# Antibody Fv variants against a Flavobacteriales carrier domain

The binder, an antibody Fv, covered a short loop on a carrier domain-containing protein from Flavobacteriales, along with the largely hydrophobic helix that follows it and patches on the flanking helices. All structures and binding changes described here were computed, and none was measured.

Target: MKIEHFCELLQQELNEKTTITPDTHFKELESYGSLSAVLVMQLVENRFDVSLNPRSFRSINTIDDLVGAIGKEKFD

Starting design: VH: EVQLVQSGAEVKKPGASVKVSCKASGYTETVYIDHWVRQAPGQGLEWIGGIVAVLDFTKYRRKFQGRVTMTADTSTSTVYMELSSLRSEDTAVYYCTRNKDSGGYAVMEYWGQGTLVTVSS VL: DVQVTQSPSSLSASVGDRVTITCRSSQSTPTLYGSSLLSWYLHKPGKAPQLLIYGASNRASGVPDRFSGSGSGTDFTLTISSLQPEDFATYYCLQTTPSLNTFGQGTKVEIK

Predicted starting complex, target first:
Amino acid sequence: MKIEHFCELLQQELNEKTTITPDTHFKELESYGSLSAVLVMQLVENRFDVSLNPRSFRSINTIDDLVGAIGKEKFD
Amino acid sequence: EVQLVQSGAEVKKPGASVKVSCKASGYTETVYIDHWVRQAPGQGLEWIGGIVAVLDFTKYRRKFQGRVTMTADTSTSTVYMELSSLRSEDTAVYYCTRNKDSGGYAVMEYWGQGTLVTVSS
Amino acid sequence: DVQVTQSPSSLSASVGDRVTITCRSSQSTPTLYGSSLLSWYLHKPGKAPQLLIYGASNRASGVPDRFSGSGSGTDFTLTISSLQPEDFATYYCLQTTPSLNTFGQGTKVEIK
């Protein structure tokens, strides 16, 4: 899938009202909370078959960071 | 079977702090969301906040921001809630609760027995 | 902030009655895998709350089939098809967003 489409999926998953871009610091959004990390990790596993390490997730701040952790080769 | 066992009842004076513990057993998942919920006498259930221990993440309801701190000790499977600057309206039964594993995110399936905190002058 | 209101706040009923409780939120309820993040709990004095329904309509393990949930968006319903003696309790809906959890004010179901 394209990174722009991934941003749309994340916006939905995070219940975020504003447009998310690859530069968005999604953990700083008011909509981000206790369930958000679990939802993001589950979305990544379901769509990419990648199990993100929870401790690695702690260092991810932008969607570009997340794309790097998933693997850039898995995007169009 | 998952069990959440809380520390015993507390009696506190206004202005003090209380720290309630919640020890989990029987749970096999490595990522948990733990919540604290209270019920004051004659009132409904009130969500205070949540913690994801392995991610070192907390989120609190705005009403409690600045007075509540949630922490975890993953080596003992214990989560804590500390509430400071206690007032009489903080008198309540405090529950810890944990999300259902796999497929049940966003539900509070497992509940501790409750801890009565009484704040009296 | 999300506001969640249950109706009615209390009701009196007899064993065998059909009971319907509604839950209404000020904001649309998020979904996960097509299921609304809305759950229902039963609470009796001196006991911990008990999960009844999750994902708006799924019964939790061990919950009798007389309990059912429905709804989407801002409006949800818990139905008890034939009230039993152990069902006299206070019922709460919980709306979950990724950031916050908001309980309704509760519905007390009392014996008539």

Numbering is sequential along each chain and follows no antibody scheme. Binder residues are marked VH or VL. Each round mutated the working design, the best variant so far, and was compared with it.

## VH CDR2 and the target loop

Round 1 combined VH Gly50 to Ile, VH Phe57 to Tyr and VL Ser99 to Gly. The glycine had grazed target Ser34, the phenylalanine had covered target Tyr32, Gly33 and Ser34, and the serine had rested on target Ser31. For this trio, the predicted binding verdict was strongly unfavorable. No reliable pose emerged. Added bulk may have crowded the loop, but no single mutation could be blamed.

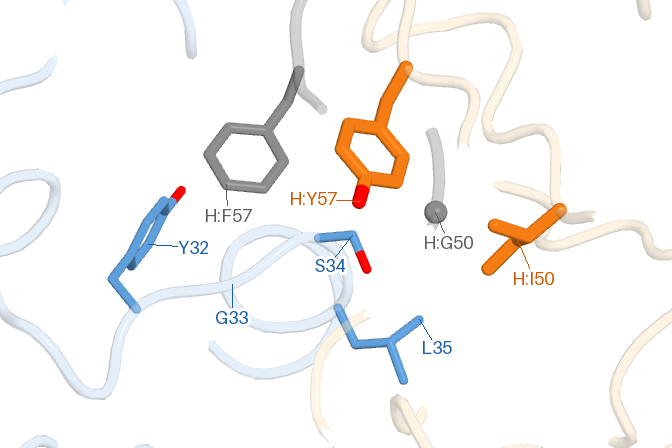
VH Phe57 to Tyr and Gly50 to Ile near target Tyr32 through Leu35, with old side chains gray, new ones orange and target residues blue. Only one of the repeated predictions is pictured each time, with dashes for its possible hydrogen bonds; the text counts only contacts that most of the models share.

Round 2 changed VH Ile51, in marginal contact with target Ser34, to Gln. The variant was entered as a predicted equivalent binder and was not kept. Glutamine stayed just as peripheral.

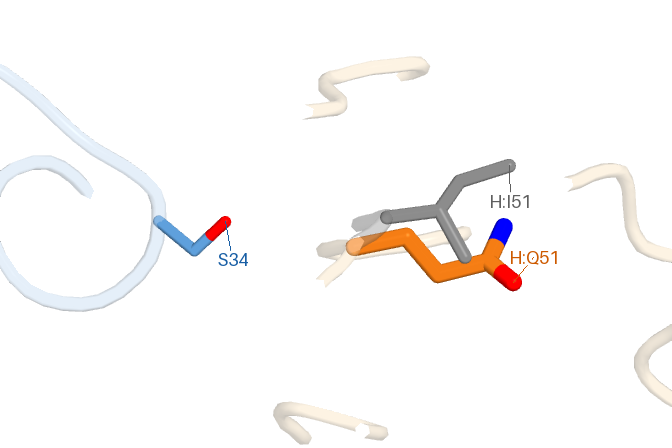
VH Ile51 to Gln beside target Ser34.

## The CDR3 loops and their neighbors

Round 3 combined VH Gly50 to Arg, VL Tyr33 to Trp and VL Pro98 to Arg. The glycine had bordered target Ser34, and the tyrosine had hydrogen-bonded to target Asn46. The proline had nestled among target Leu14, Asn15, Ser36 and Leu39, bonding backbone to backbone with target Ser34 and Leu35. The computed verdict was greatly reduced binding. The Fv could not be placed with confidence, perhaps because compact sites could not hold long, charged side chains.

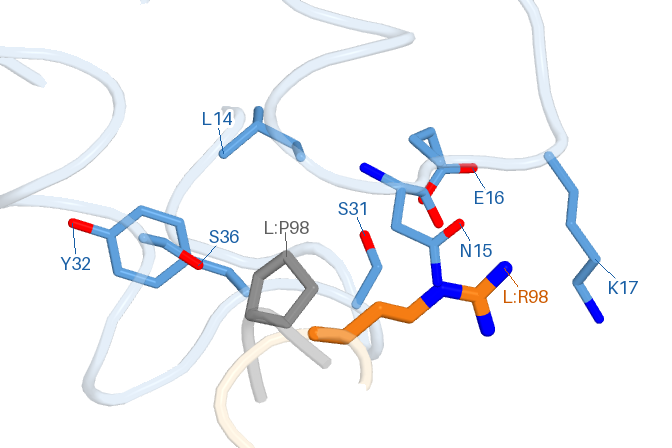
VL Pro98 to Arg, laid onto the earlier pose, near target Leu14, Asn15, Ser31 and Ser36.

Round 4 changed VH Tyr105, which had no stable target contact, to Gln. The modelled interaction kept about the strength of the working design, which was retained. Glutamine found no partner either, and packing lost elsewhere against target Leu14, Asn15 and Val38 carried no evident cost.

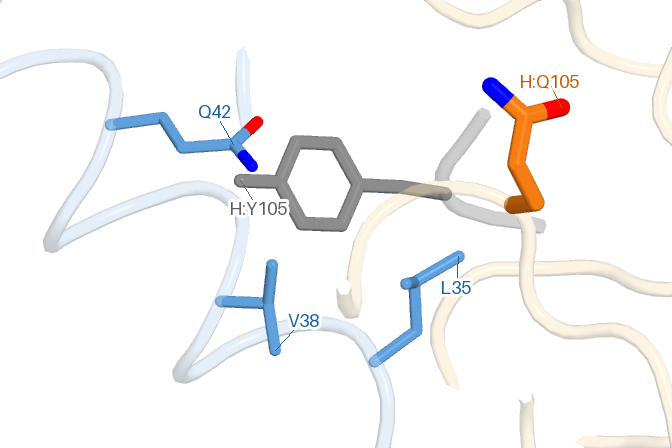
VH Tyr105 to Gln with target Leu35, Val38 and Gln42.

## Along the central helix and its loop

Round 5 changed VH Ile33, which lay against target Ser34, Leu35 and Val38, to Leu. Once leucine was in the sequence, predicted affinity was lower. It kept the first two contacts but lost target Val38, while VL Pro98 gained hydrogen bonding to target Ser36. Isoleucine's branching probably fitted this hydrophobic patch better.

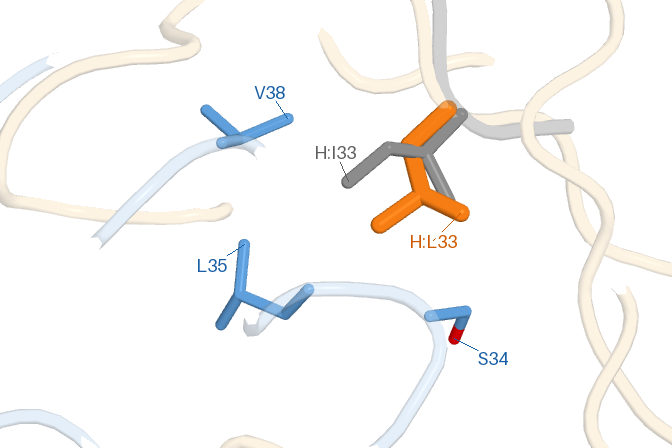
VH Ile33 to Leu beside target Ser34, Leu35 and Val38.

Round 6 changed VH Val31, which touched target Pro54, to Arg. Against the working design, the computed outcome was a wash, and valine stayed. Arginine reached target Met41 and formed a salt bridge with target Glu45, while VL Pro98 lost target Leu39. Gains and losses may have cancelled.

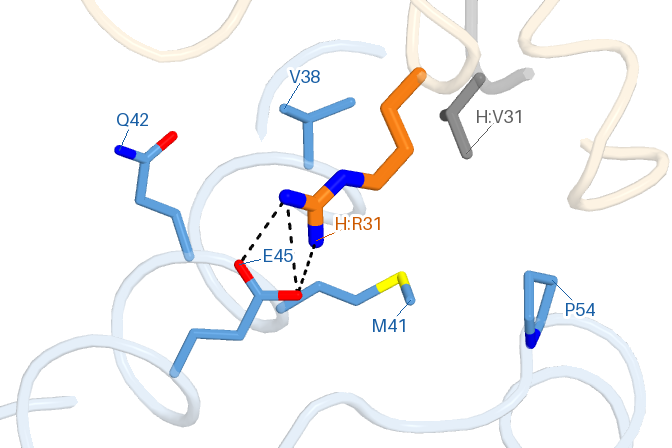
VH Val31 to Arg with target Met41, Glu45 and Pro54.

Round 7 changed VH Lys59 to Leu. The lysine had hydrogen-bonded to the backbone of target Glu30 and Tyr32 and leaned on target Gly33. Here the predicted verdict was strongly unfavorable. No dependable pose remained, plausibly because a leucine side chain cannot donate hydrogen bonds to backbone carbonyls.

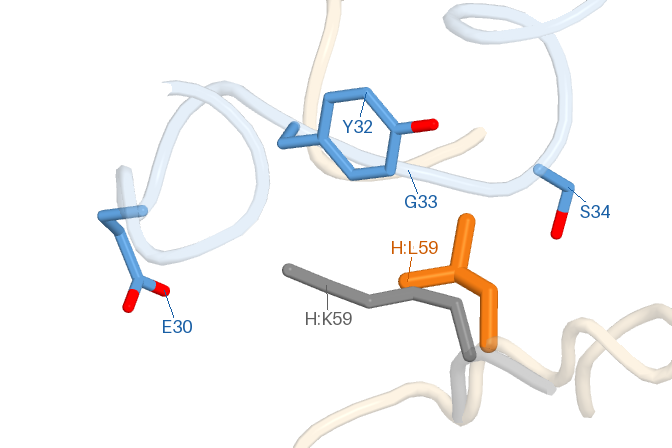
VH Lys59 to Leu, laid onto the earlier pose, near target Glu30, Tyr32 and Gly33.

Round 8 changed VL Tyr33, hydrogen-bonded to target Asn46, to Arg. The entry was a predicted equivalent binder, so tyrosine stayed. Arginine bonded to target Gln42 instead, apparently an even trade between amide partners.

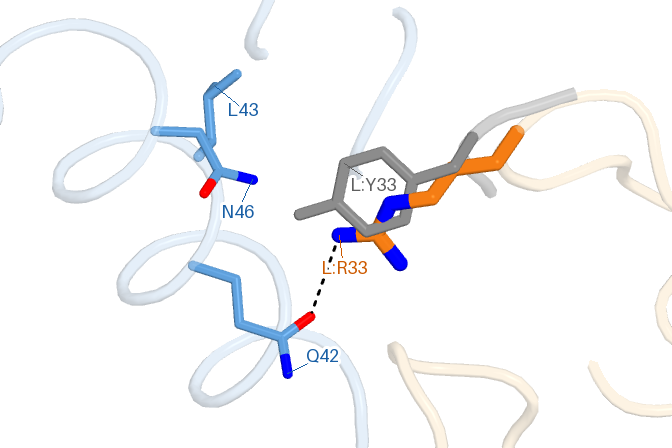
VL Tyr33 to Arg with target Gln42, Leu43 and Asn46.

Round 9 changed VH Ile51, at the fringe of target Ser34, to His. The computed verdict was improved binding, and this became the working design. Histidine also only brushed that serine, so the contacts did not explain why it helped when glutamine had not.

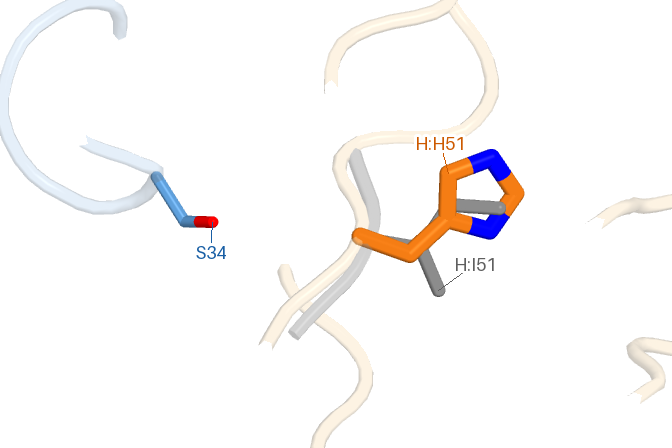
VH Ile51 to His beside target Ser34.

## VL CDR1 and its surroundings

Round 10 combined VH Val52 to Asn, VL Tyr33 to Leu and VL Pro98 to Gln. The valine had rested on target Ser34, and the tyrosine had skimmed target Gln42 and Asn46. The proline had contacted target Leu14, Asn15 and Ser36, with backbone bonds to target Leu35 and Ser36. The modelled interaction lost much of its strength against the working design. No trustworthy pose was found. Losing the rigid proline, as in round 3, was a possible cause, though that change was not isolated.

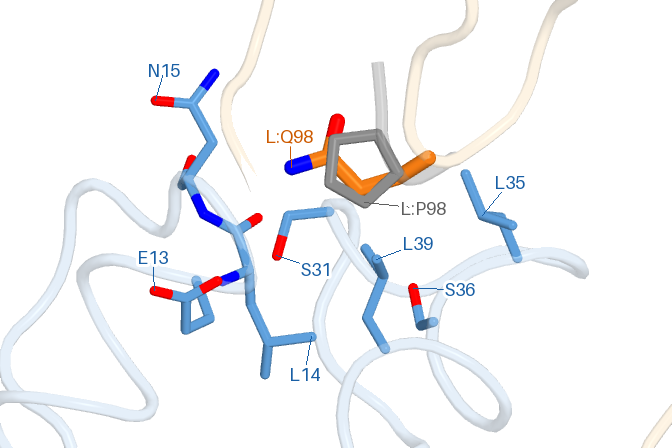
VL Pro98 to Gln among target Leu14, Asn15, Leu35 and Ser36.

Round 11 changed VL Pro30, which sat against target Asn15, to Tyr. With tyrosine in place, predicted affinity was higher, and the mutation was carried forward. Tyrosine kept that contact and hydrogen-bonded to the backbone of target Glu13. Elsewhere, VH Val31 regained target Pro54, and VL Pro98 its backbone bond to target Ser34. The longer, hydroxyl-tipped side chain likely helped by reaching a partner that proline could not.

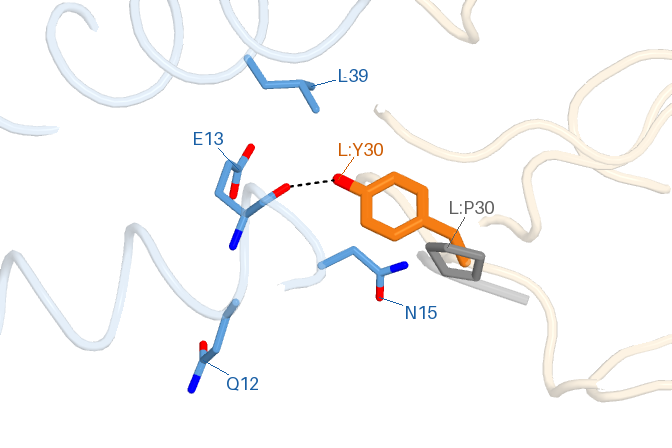
VL Pro30 to Tyr with target Glu13, Asn15 and Leu39.

## The VH loops over the helix and loop

Round 12 combined VH Tyr32 to Asn, VH Asp101 to Ile and VL Ser35 to Lys. None of the old residues had touched the target consistently. Relative to the working design, the computed outcome was a gain, and all three were adopted. Only the isoleucine reached the target, lightly, at Val38 and Gln42. The VH Gly104 backbone gained a bond to target Gln42 and VL Tyr30 met target Leu39, while VH Ala106 left target Leu35. Removing a charge near hydrophobic surface may have helped, but the credit belonged to the set.

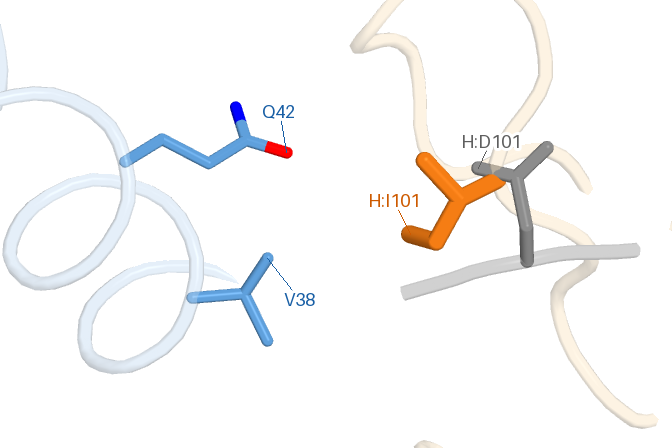
VH Asp101 to Ile beside target Val38 and Gln42.

Round 13 changed VH Lys59, still touching target Gly33 and holding the backbone of target Glu30 and Tyr32, to Glu. For this charge reversal, the predicted verdict was strongly unfavorable. Glutamate lay against target Gly33 and Ser34 and hydrogen-bonded to the latter, but the original bonds vanished. VH Gly104 also lost its bond, and VL Tyr30 some packing. Together with the leucine result, this suggested that the loop needed a donor here.

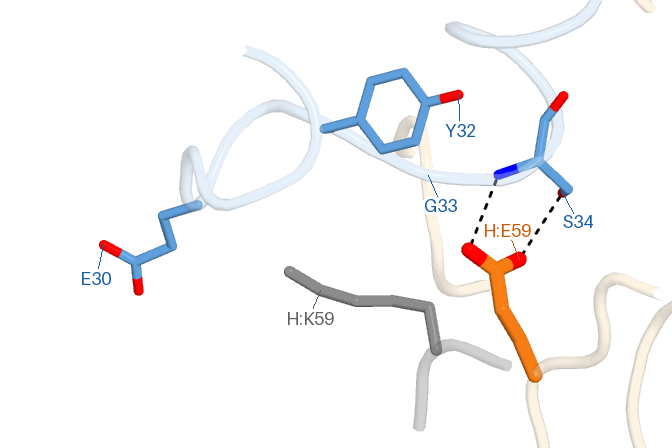
VH Lys59 to Glu with target Glu30, Tyr32, Gly33 and Ser34.

Round 14 changed VH Val31, by then touching target Val38 and Pro54, to Ile. It was entered as an equivalent binder by prediction and set aside. Isoleucine kept both contacts and added target Met41, which, as with arginine, seemed to offer little.

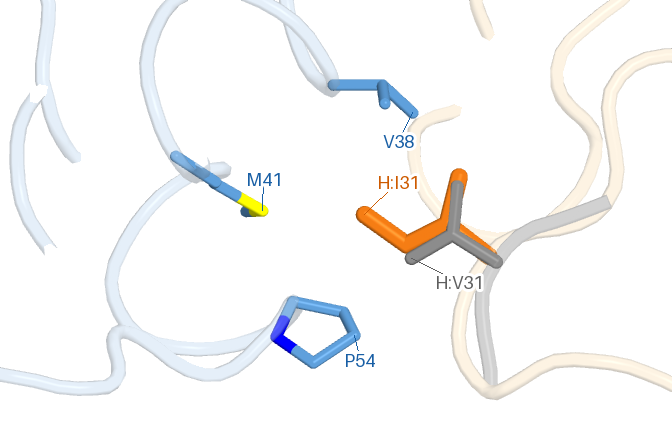
VH Val31 to Ile with target Val38, Met41 and Pro54.

Round 15 changed VH Ile33, seated on target Ser34, Leu35 and Val38, to Tyr. The computed verdict was sharply reduced binding. Like leucine, tyrosine lost target Val38, and this time VH Lys59 also let go of the loop. New packing by VH Leu55 and Ile101 did not compensate. The large ring probably shifted the fit.

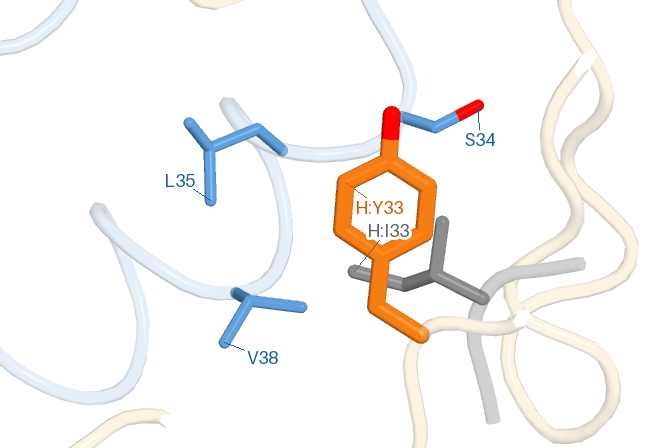
VH Ile33 to Tyr beside target Ser34, Leu35 and Val38.

Round 16 changed VH Gly50, whose backbone by then hydrogen-bonded to target Ser34, to Arg. The modelled interaction fell far below the strength of the working design. No credible pose formed, as in both earlier rounds that enlarged this residue, suggesting little room for a side chain.

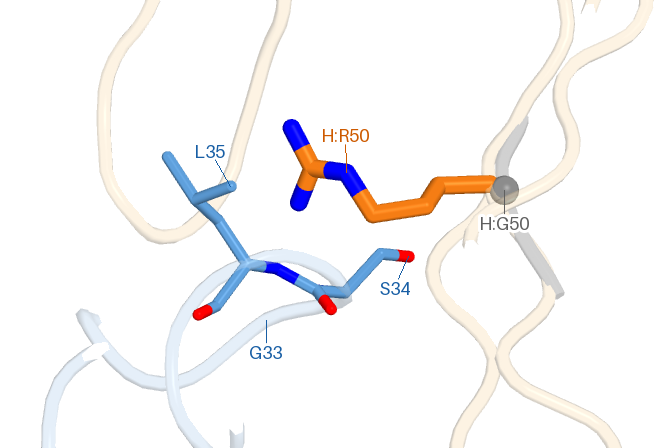
VH Gly50 to Arg, laid onto the earlier pose, near target Gly33, Ser34 and Leu35.

## The whole interface

The best design came from round 12. It carried VH Tyr32 to Asn, Ile51 to His and Asp101 to Ile, with VL Pro30 to Tyr and Ser35 to Lys. Its predicted binding was far better than the starting design's, and its interface was modelled with confidence.

Final design: VH: EVQLVQSGAEVKKPGASVKVSCKASGYTETVNIDHWVRQAPGQGLEWIGGHVAVLDFTKYRRKFQGRVTMTADTSTSTVYMELSSLRSEDTAVYYCTRNKISGGYAVMEYWGQGTLVTVSS VL: DVQVTQSPSSLSASVGDRVTITCRSSQSTYTLYGKSLLSWYLHKPGKAPQLLIYGASNRASGVPDRFSGSGSGTDFTLTISSLQPEDFATYYCLQTTPSLNTFGQGTKVEIK

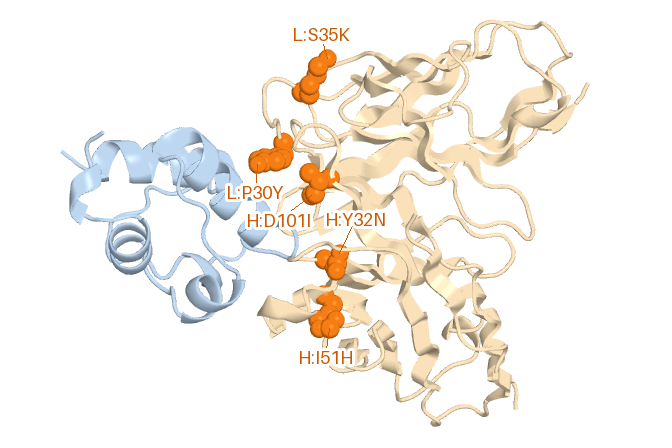
The final complex, with the target pale blue, the binder pale orange and side chains that differ from the start as orange spheres.

The predictions favored a close fit around target Glu30 through Val38: glycine at VH 50 to leave room, lysine at VH 59 to bond to the loop backbone, and β-branched isoleucine at VH 33 against the helix. VH Val52, VH Phe57 and VL Pro98 supplied nonpolar packing around this core, although they were mutated only in combinations. At the edges, the predictions preferred tyrosine at VL 30, histidine at VH 51 and the round 12 mutations as a group, while VH 31, VH 105 and VL 33 tolerated the single mutations tried. They argued against bulk at VH 50, a reshaped or aromatic side chain at VH 33, and a hydrophobic or acidic one at VH 59.